# A helical minibinder against very short patch repair endonuclease

Our target was the bacterial very short patch repair endonuclease: MADIFTKKKRSQIMASISGKETKQEIAVRSFLFSRGFRFRKNVETLPGKPDIVLPKYKAVIFVNGCFWHGHNCKKAARPTSNTEFWNTKISGNMERDSRVESELKQSGWKVFTVWNCELNNKQRFDDTINNLIANLNS

We began with this 70-residue minibinder: MRIIAMLIINKRLGRIIKRLKREGRIREAKRLSRISNRLAFITYKEAMRYRKRHGVSELAIERVFKLILL

The two are predicted to dock like this:
């Protein structure tokens, strides 16, 4: 089979598949930890299995990919082929996200969503996470 | 690594479908599009099984899909 990817791109793909956490998830957790926050990650007993759980604040944080979860931003571009399939899958994900959020809120949890596009440069990252922290303490 | 192979095939089908449309070969393009849609569905299911079996984060799977399909 002719190689349609460079060695570098192929390595990026393989690293993505084998990783249990992404760079963005790690960065958010590291920032919170450096600010003195303590958390649990990947708590499977909660609806939606939030990426970060802050029991002290009764808060959960979802670190969502813009494509997969249908964020209204430039980074949520969808493939131009298979459009009906992708629209159906992404809409289904958004409906599930809404149900999970409602379920968590009914159980008394604060629910925060951090979008991947908000984490793509230092200023956006800092603004996003500091705003989230402010809402934990207010 | 069935997921990566299926995504590569799906991307190649997309290019071929685009070429067929430019050449006015609409019936062929439609036929291939149906095959491409079935492959996309199968690839999605395999990715979700792989994620569950190996504990891979959803964002990691998303990155693979975006790197190959977009």
């Amino acid at each position: 089979m002719a190689d349609i990817f460079t060695k570098k791109k192929r390595s990026q793909i393989m690293a993505s598949i084998s990783g249990k956490e992404t760079k963005q998830e790690i960065a958010v957790r590291s920032f919170l930890f450096s600010r003195g926050f303590r958390f649990r990650k990947n708590v499977e007993t909660l609806p939606g299995k939030p990426d970060i759980v802050l029991p002290k604040y009764k808060a959960v944080i979802f670190v969502n990919g813009c494509f997969w979860h249908g964020h209204n931003c430039k980074k949520a571009a969808r493939p131009t082929s298979n459009t009906e399939f992708w629209n159906t899958k992404i809409s289904g994900n958004m409906e599930r996200d809404s149900r999970v959020e409602s379920e968590l809120k009914q159980s008394g949890w604060k629910v925060f969503t951090v979008w991947n596009c908000e984490l793509n440069n230092k200023q956006r990252f800092d603004d996003t996470i500091n705003n989230l922290i402010a809402n934990l303490n207010s | 690594m069935r997921i990566i192979a299926m995504l590569i095939i799906n991307k190649r089908l997309g290019r071929i479908i685009k070429r067929l449309k430019r050449e006015g070969r609409i019936r062929e393009a439609k036929r291939l599009s149906r095959i491409s849609n079935r492959l996309a569905f199968i690839t999605y299911k395999e990715a979700m099984r792989y994620r569950k079996r190996h504990g891979v984060s959803e964002l990691a799977i998303e990155r693979v899909f975006k790197l190959i399909l977009l």

Let me show you the site. The binder's first helix lay against the target's Phe5, Ile13 and Ile17, and its second met Asn82, Phe85 and Trp68. Its third ran from the target's loop around Thr22, past Phe67 and Trp68, to Pro79 and Trp86.

Every structure here was computed rather than measured, and each verdict on binding is a prediction from a modeled interface. A script chose the replacements, always making them on the best design so far, which I'll call the parent.

## The third helix and the loop before it

Our first replacement was L69V. The binder's Leu69 rested against Pro79 and Trp86 of the target. Relative to the parent, L69V weakened the predicted association, and no reliable bound arrangement emerged. Valine is shorter and less comfortable in a helix, so it may have failed to reach those rings or unsettled the helix end.

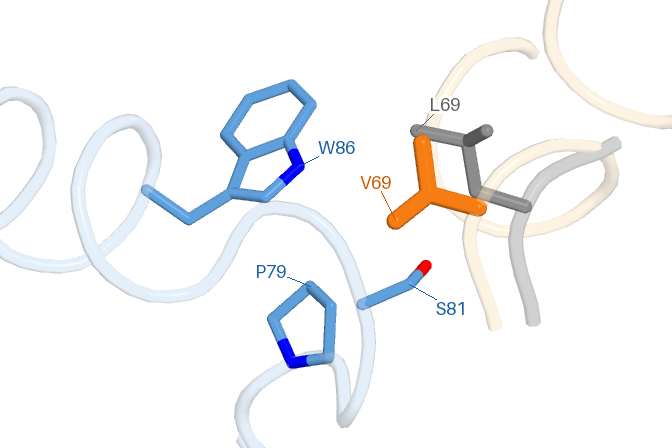
L69V near the target's Pro79, Ser81 and Trp86, with the old side chain gray, the new one orange and target residues blue. The close-ups each come from a single predicted structure, whose polar contacts are dashed; some don't hold up in repeat predictions, and the text doesn't count them.

Next came V56A, in the binder loop leading into that helix. Val56 only grazed the target's Ser16, Ile17, Gly19 and Lys20. Honestly, the V56A mutant looked like a wash in the prediction, so we kept the parent. Alanine still brushed the last three, while the binder's Met48 lost touch with the target's Trp68. The valine side chain was probably contributing little.

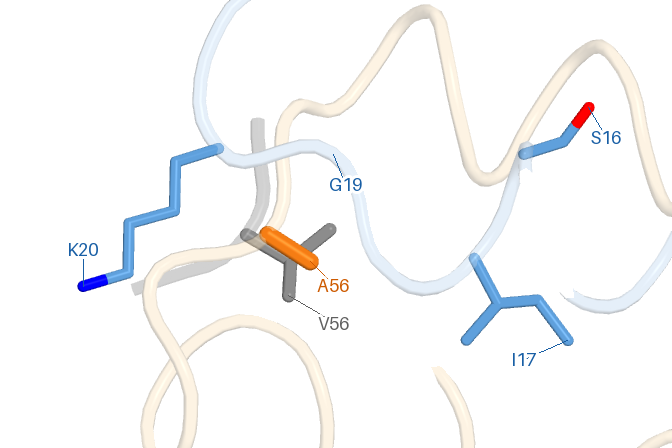
V56A beside the target's Ser16, Ile17, Gly19 and Lys20.

Then we tried A40V/E58Y/L67F/L69V. The binder's Ala40 sat against the target's Asn82 and Phe85, and Glu58 met Trp68 and hydrogen-bonded to His69. Leu67 lay on Gln12 and Ile13, its backbone bonded to Lys9, while Leu69 met Pro79 and Trp86. The combination appeared detrimental to predicted binding, and its placement was uncertain. L69V had already hurt alone, so we could not judge the other three.

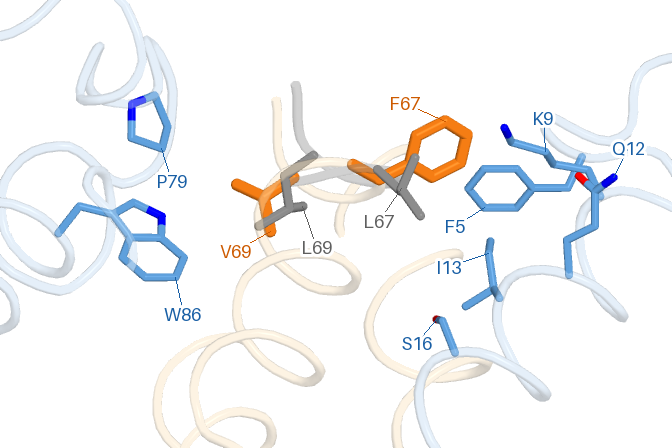
L67F and L69V among target residues including Gln12, Ile13, Pro79 and Trp86.

Back in the binder's loop, we made S57W. Ser57 lightly touched the target from Gly19 through Thr22, and at Glu25. S57W weakened predicted binding and left no trustworthy complex to inspect. A plausible reading was that this turn had too little room for an indole ring.

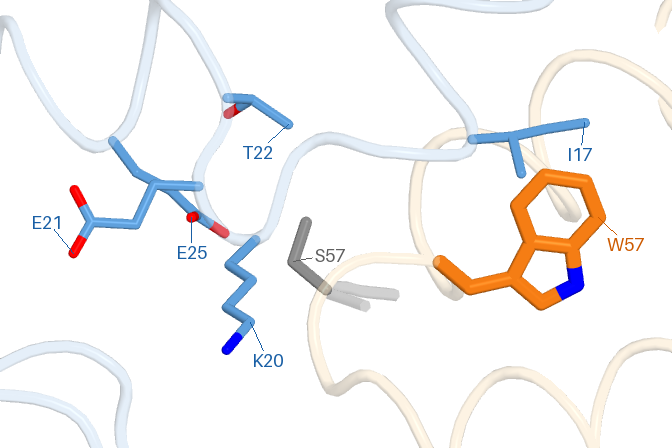
S57W, laid onto the parent's pose, near the target's Lys20, Glu21, Thr22 and Glu25.

## The target's N-terminal region

The next design carried I8L, where the binder's Ile8 leaned on the target's Phe5. In the presence of I8L, predicted binding appeared unaffected, and the parent stayed. Leucine kept Phe5 and reached the target's Ile4, while the binder's Val64 lost Ser16. This patch seemed content with either hydrophobic isomer.

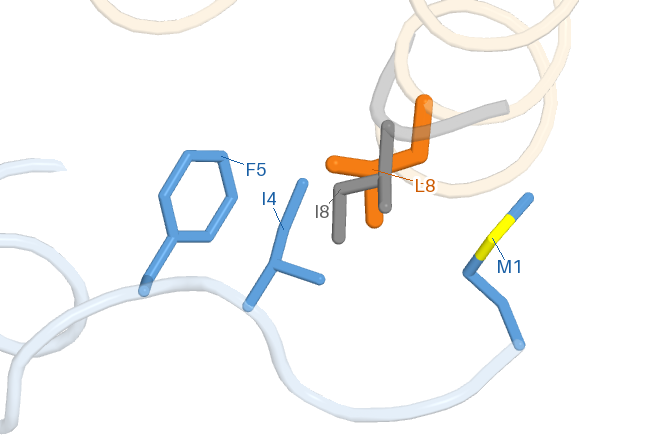
I8L beside the target's Met1, Ile4 and Phe5.

We moved to A60L, in the binder's third helix. Ala60 made only glancing contact with the target's Ser16, Gly19 and Thr22. Due to A60L, the predicted interaction was greatly reinforced, and this became the parent.

Leucine settled against the target's Ser16, Gly19, Lys20 and Glu21. The binder's Ser57 gained a hydrogen bond to Glu25, and its Arg63 met Thr22 and bonded to Gln24, although some contacts with Ile13, Ser16 and Ile17 disappeared. Leucine probably filled space that alanine had left empty. Remember that even a polar loop offers backbone and side-chain carbons to pack against.

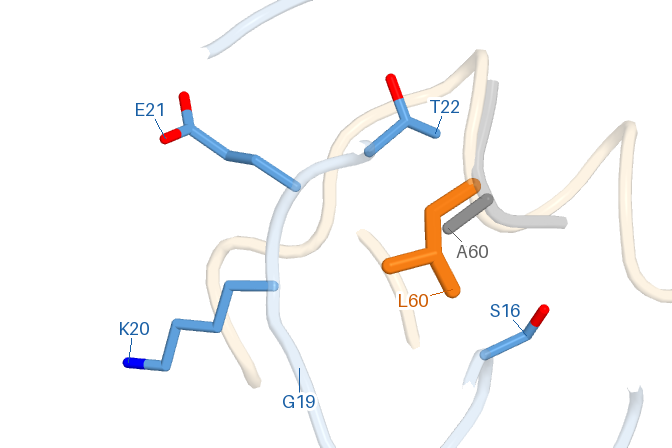
A60L with the target's Ser16, Gly19, Lys20, Glu21 and Thr22.

## Around Asn82, Phe85 and Lys20

Now consider F41L/Y44A/S57A/F65L. The binder's Phe41 touched the target's Phe85, Tyr44 touched Trp68 and Lys89, and Phe65 touched Trp68 and Trp86. Ser57 lay against Glu21 and hydrogen-bonded to Glu25 and the Lys20 backbone. Relative to the parent, the set sharply weakened the predicted association, with no dependable docking. Stripping three aromatic rings and the serine hydroxyl together likely removed too much, but we could not single out a culprit.

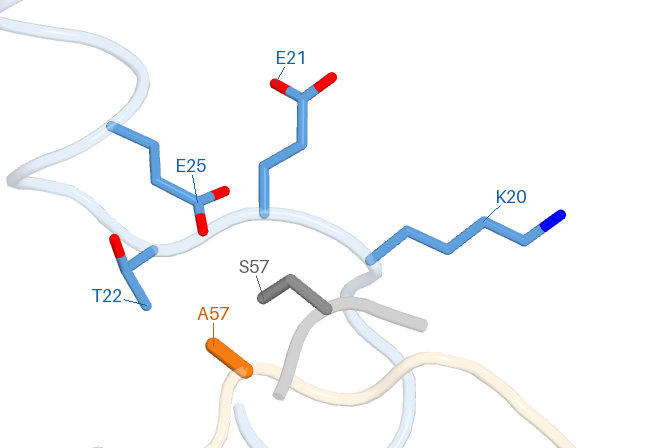
S57A near the target's Lys20, Glu21, Thr22 and Glu25.

We then changed the binder's Phe41 alone, with F41I, at its contact with the target's Phe85. Honestly, the F41I mutant looked like an improvement in the model, and we carried it forward. Isoleucine kept the same partner, so the contacts did not explain the gain. They did suggest that meeting Phe85 required no ring here.

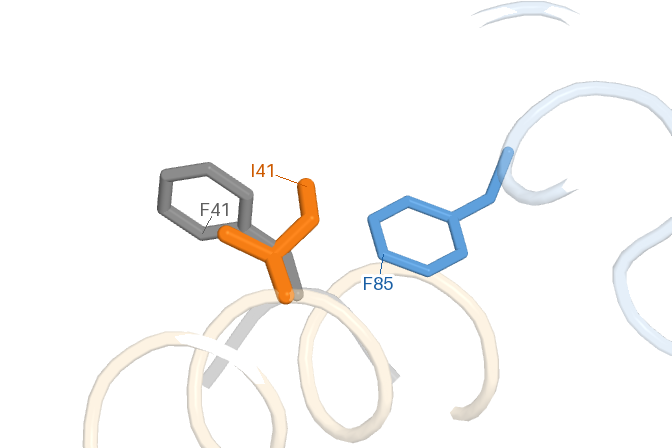
F41I beside the target's Phe85.

Next was S36G. The binder's Ser36 hydrogen-bonded to the target's Asn82. S36G appeared strongly detrimental to predicted binding. Glycine scarcely reached Asn82, and the binder's Asn37 lost its bond to that residue too. New bonds from the binder's Tyr44 to Lys89 and Glu62 to the Phe67 backbone did not compensate. In this parent, the polar links to Asn82 apparently mattered.

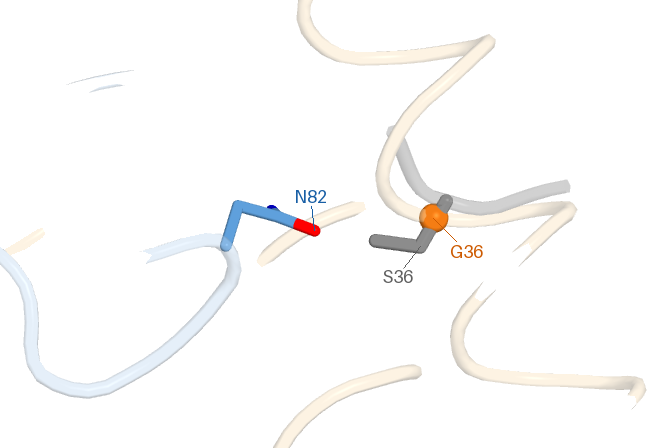
S36G next to the target's Asn82.

At the far end of the second helix we made H54Y. The binder's His54 bonded to the target's Lys20 through its own backbone. H54Y left predicted binding essentially unchanged and was not kept. Tyrosine made the same bond, as you might expect when the side chain takes no part.

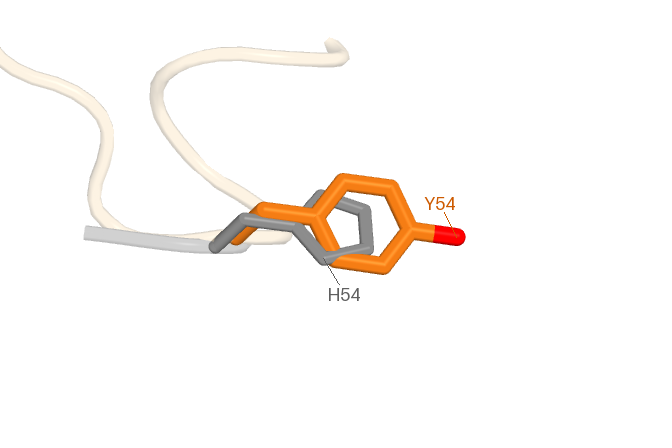
H54Y, with no target residue close enough to be drawn.

Then came I17V/S36G/I41K/K45E. The binder's Ile17 and Lys45 had no steady target partners, Ser36 bonded to the target's Asn82, and Ile41 rested on Phe85. In the presence of these four, predicted binding appeared enhanced, and all passed into the new parent.

Val17 and Glu45 stayed clear of the target, Gly36 grazed Asn82, and Lys41 still lay on Phe85, presumably using its hydrocarbon stem. The binder's Asn37 rearranged, now nestling against Asn82, bonding to it through its own backbone, and also bonding to the Phe85 backbone. That may have offset the missing serine, and Lys41 and Glu45 were suitably spaced to pair along the helix. No single replacement earned the credit, but notice that one that hurt alone was accommodated in company.

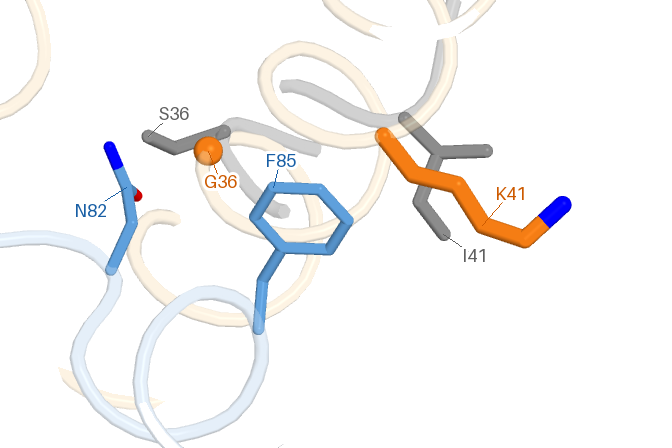
I41K and S36G with the target's Asn82 and Phe85.

## The tryptophans and their neighboring patches

We turned to F65W, where the binder's Phe65 contacted the target's Trp68 and Trp86. Due to F65W, the predicted interaction was severely undermined. Tryptophan touched the same two residues, so the contacts offered no explanation. Perhaps the larger ring fitted awkwardly between them.

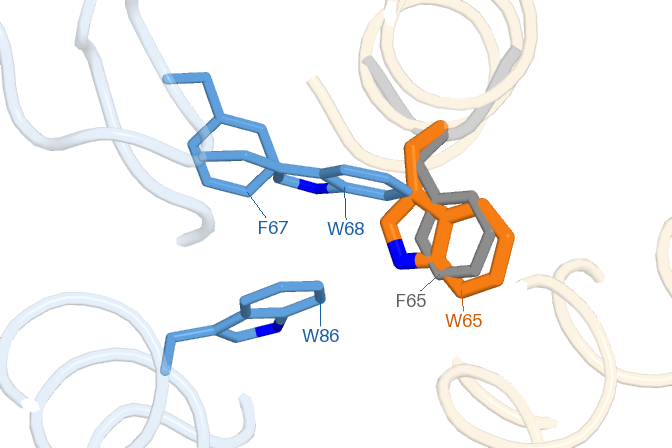
F65W among the target's Phe67, Trp68 and Trp86.

The next design was I8K/N10L/G36T/I68M. The binder's Ile8 touched the target's Phe5, Asn10 hydrogen-bonded to Asn82, Gly36 skimmed Asn82, and Ile68 lay on Phe5 and Ile13. Relative to the parent, these replacements greatly weakened the predicted association.

Lys8 met the target's Ile4 and Phe5 and formed a salt bridge with Asp3, but sat near the like-charged Arg10. Met68 kept isoleucine's partners. Leu10 and Thr36 only brushed Asn82, and the binder's Asn37 lost its hold there. Charge repulsion and the disruption around Asn82 were both plausible causes.

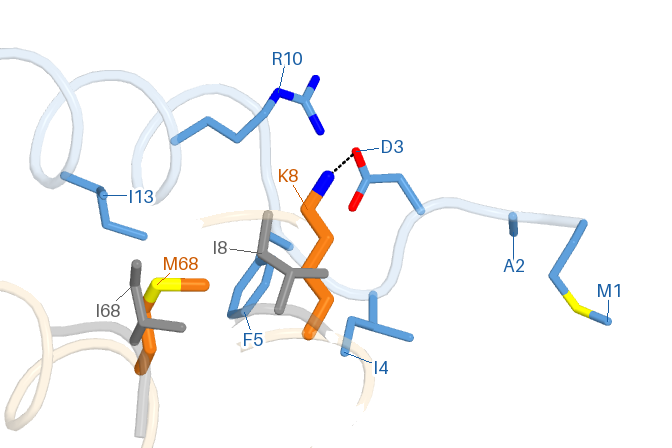
I8K and I68M near target residues including Asp3, Phe5, Arg10 and Ile13.

Then we tried L59F. The binder's Leu59 sat against the target's Thr22, Glu25 and Asn116. Honestly, the L59F mutant looked like a big step backward in the prediction. Phenylalanine met Gln24, Val63, Asn64 and Gly65 instead, and the binder's His54, Val56 and Ser57 all lost contacts with Lys20. The ring seemed to have found another seat at the cost of pulling the neighboring loop away.

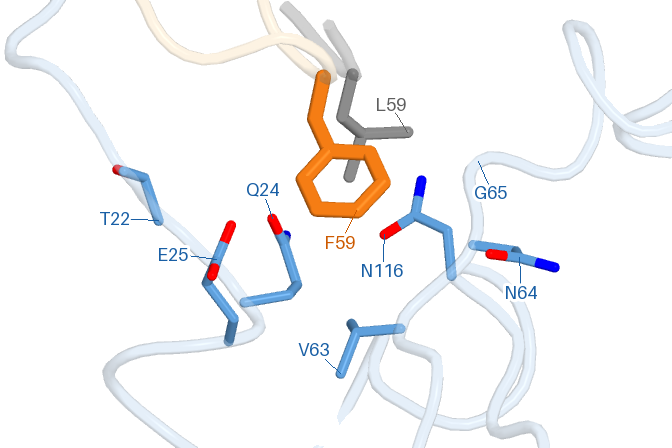
L59F amid the target's Thr22, Gln24, Glu25, Val63, Asn64, Gly65 and Asn116.

Next we made I4V/A40W/Y44T/F65L. The binder's Ile4 touched the target's Ile17, and Ala40 touched Asn82 and Phe85. Tyr44 bonded to Trp68 and lay against it, Phe85, Trp86 and Lys89, while Phe65 met both tryptophans. The combination appeared inconsequential for predicted binding, so the parent stood.

Val4 made only light contacts, Thr44 gave up Lys89 and the bond to Trp68, and Leu65 lost Trp86. Trp40, however, bonded to Asn82 and spread across Phe85 and Trp86. Added bulk there may have balanced the smaller neighbors, though we never tested it separately.

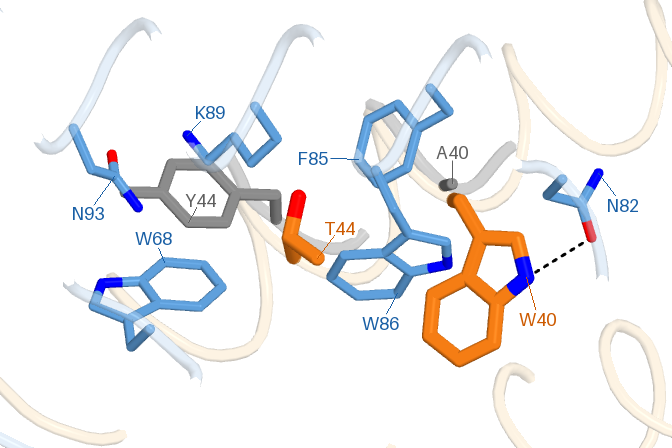
Y44T and A40W near target residues including Trp68, Asn82, Phe85 and Trp86.

We also made G36T by itself, where the binder's Gly36 just reached the target's Asn82. G36T markedly weakened predicted binding. Threonine did hydrogen-bond to Asn82, but the binder's Asn37 lost its contacts with Phe85, and Glu62 lost its bond to the Phe67 backbone. The branched side chain may have disturbed the helix's seating, at a cost the added bond could not repay.

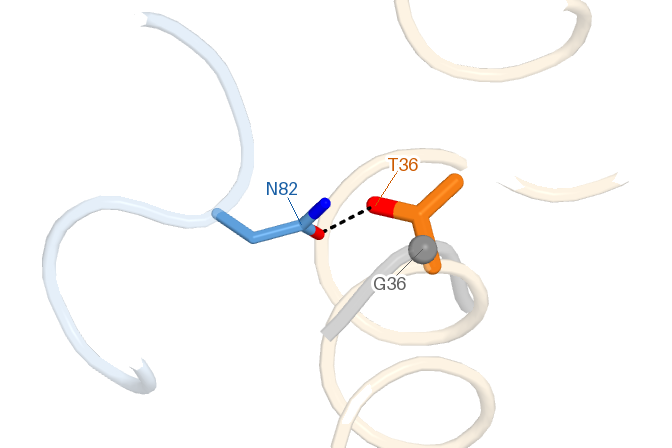
G36T beside the target's Asn82.

## What the surface asked for

The best design carried I17V/S36G/F41K/K45E/A60L, with a confidently modeled interface and far better predicted binding than the start: MRIIAMLIINKRLGRIVKRLKREGRIREAKRLSRIGNRLAKITYEEAMRYRKRHGVSELLIERVFKLILL

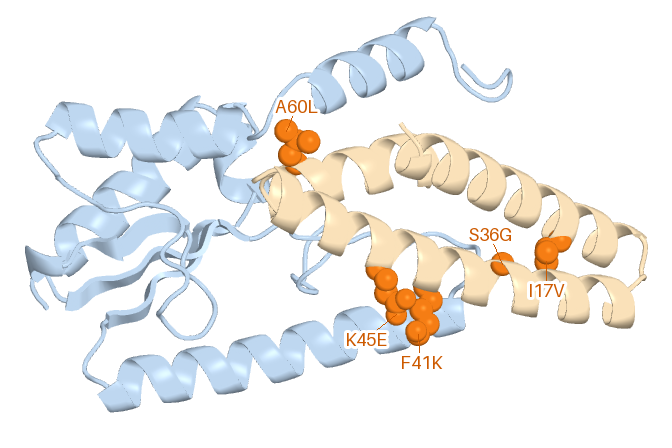
The final complex, with the target pale blue, the binder pale orange and side chains that differed from the start as orange spheres.

So what should you take home? The predictions favored leucine at binder position 60, filling the space beside the target's Ser16 and Gly19 to Thr22. They favored Leu59 over phenylalanine, Ser57 over tryptophan, Phe65 over tryptophan against the target's Trp68 and Trp86, and Leu69 over valine against Pro79 and Trp86.

The binder's Tyr44 and Glu62 also held the region around the target's Trp68, through ring contact and backbone hydrogen bonds respectively, though neither was tested alone. Binder position 8 accepted isoleucine or leucine against Phe5, and positions 54 and 56 tolerated the changes we tried.

Around the target's Asn82 and Phe85, the predictions favored polar links from the binder's Asn10 and Asn37, with an aliphatic stretch at position 41. Position 36 depended on context: serine beat glycine in one parent, and glycine beat threonine in another. Above all, they favored filling vacant space while avoiding larger rings at positions 57, 59 and 65, and avoiding new contacts that came at the expense of established ones.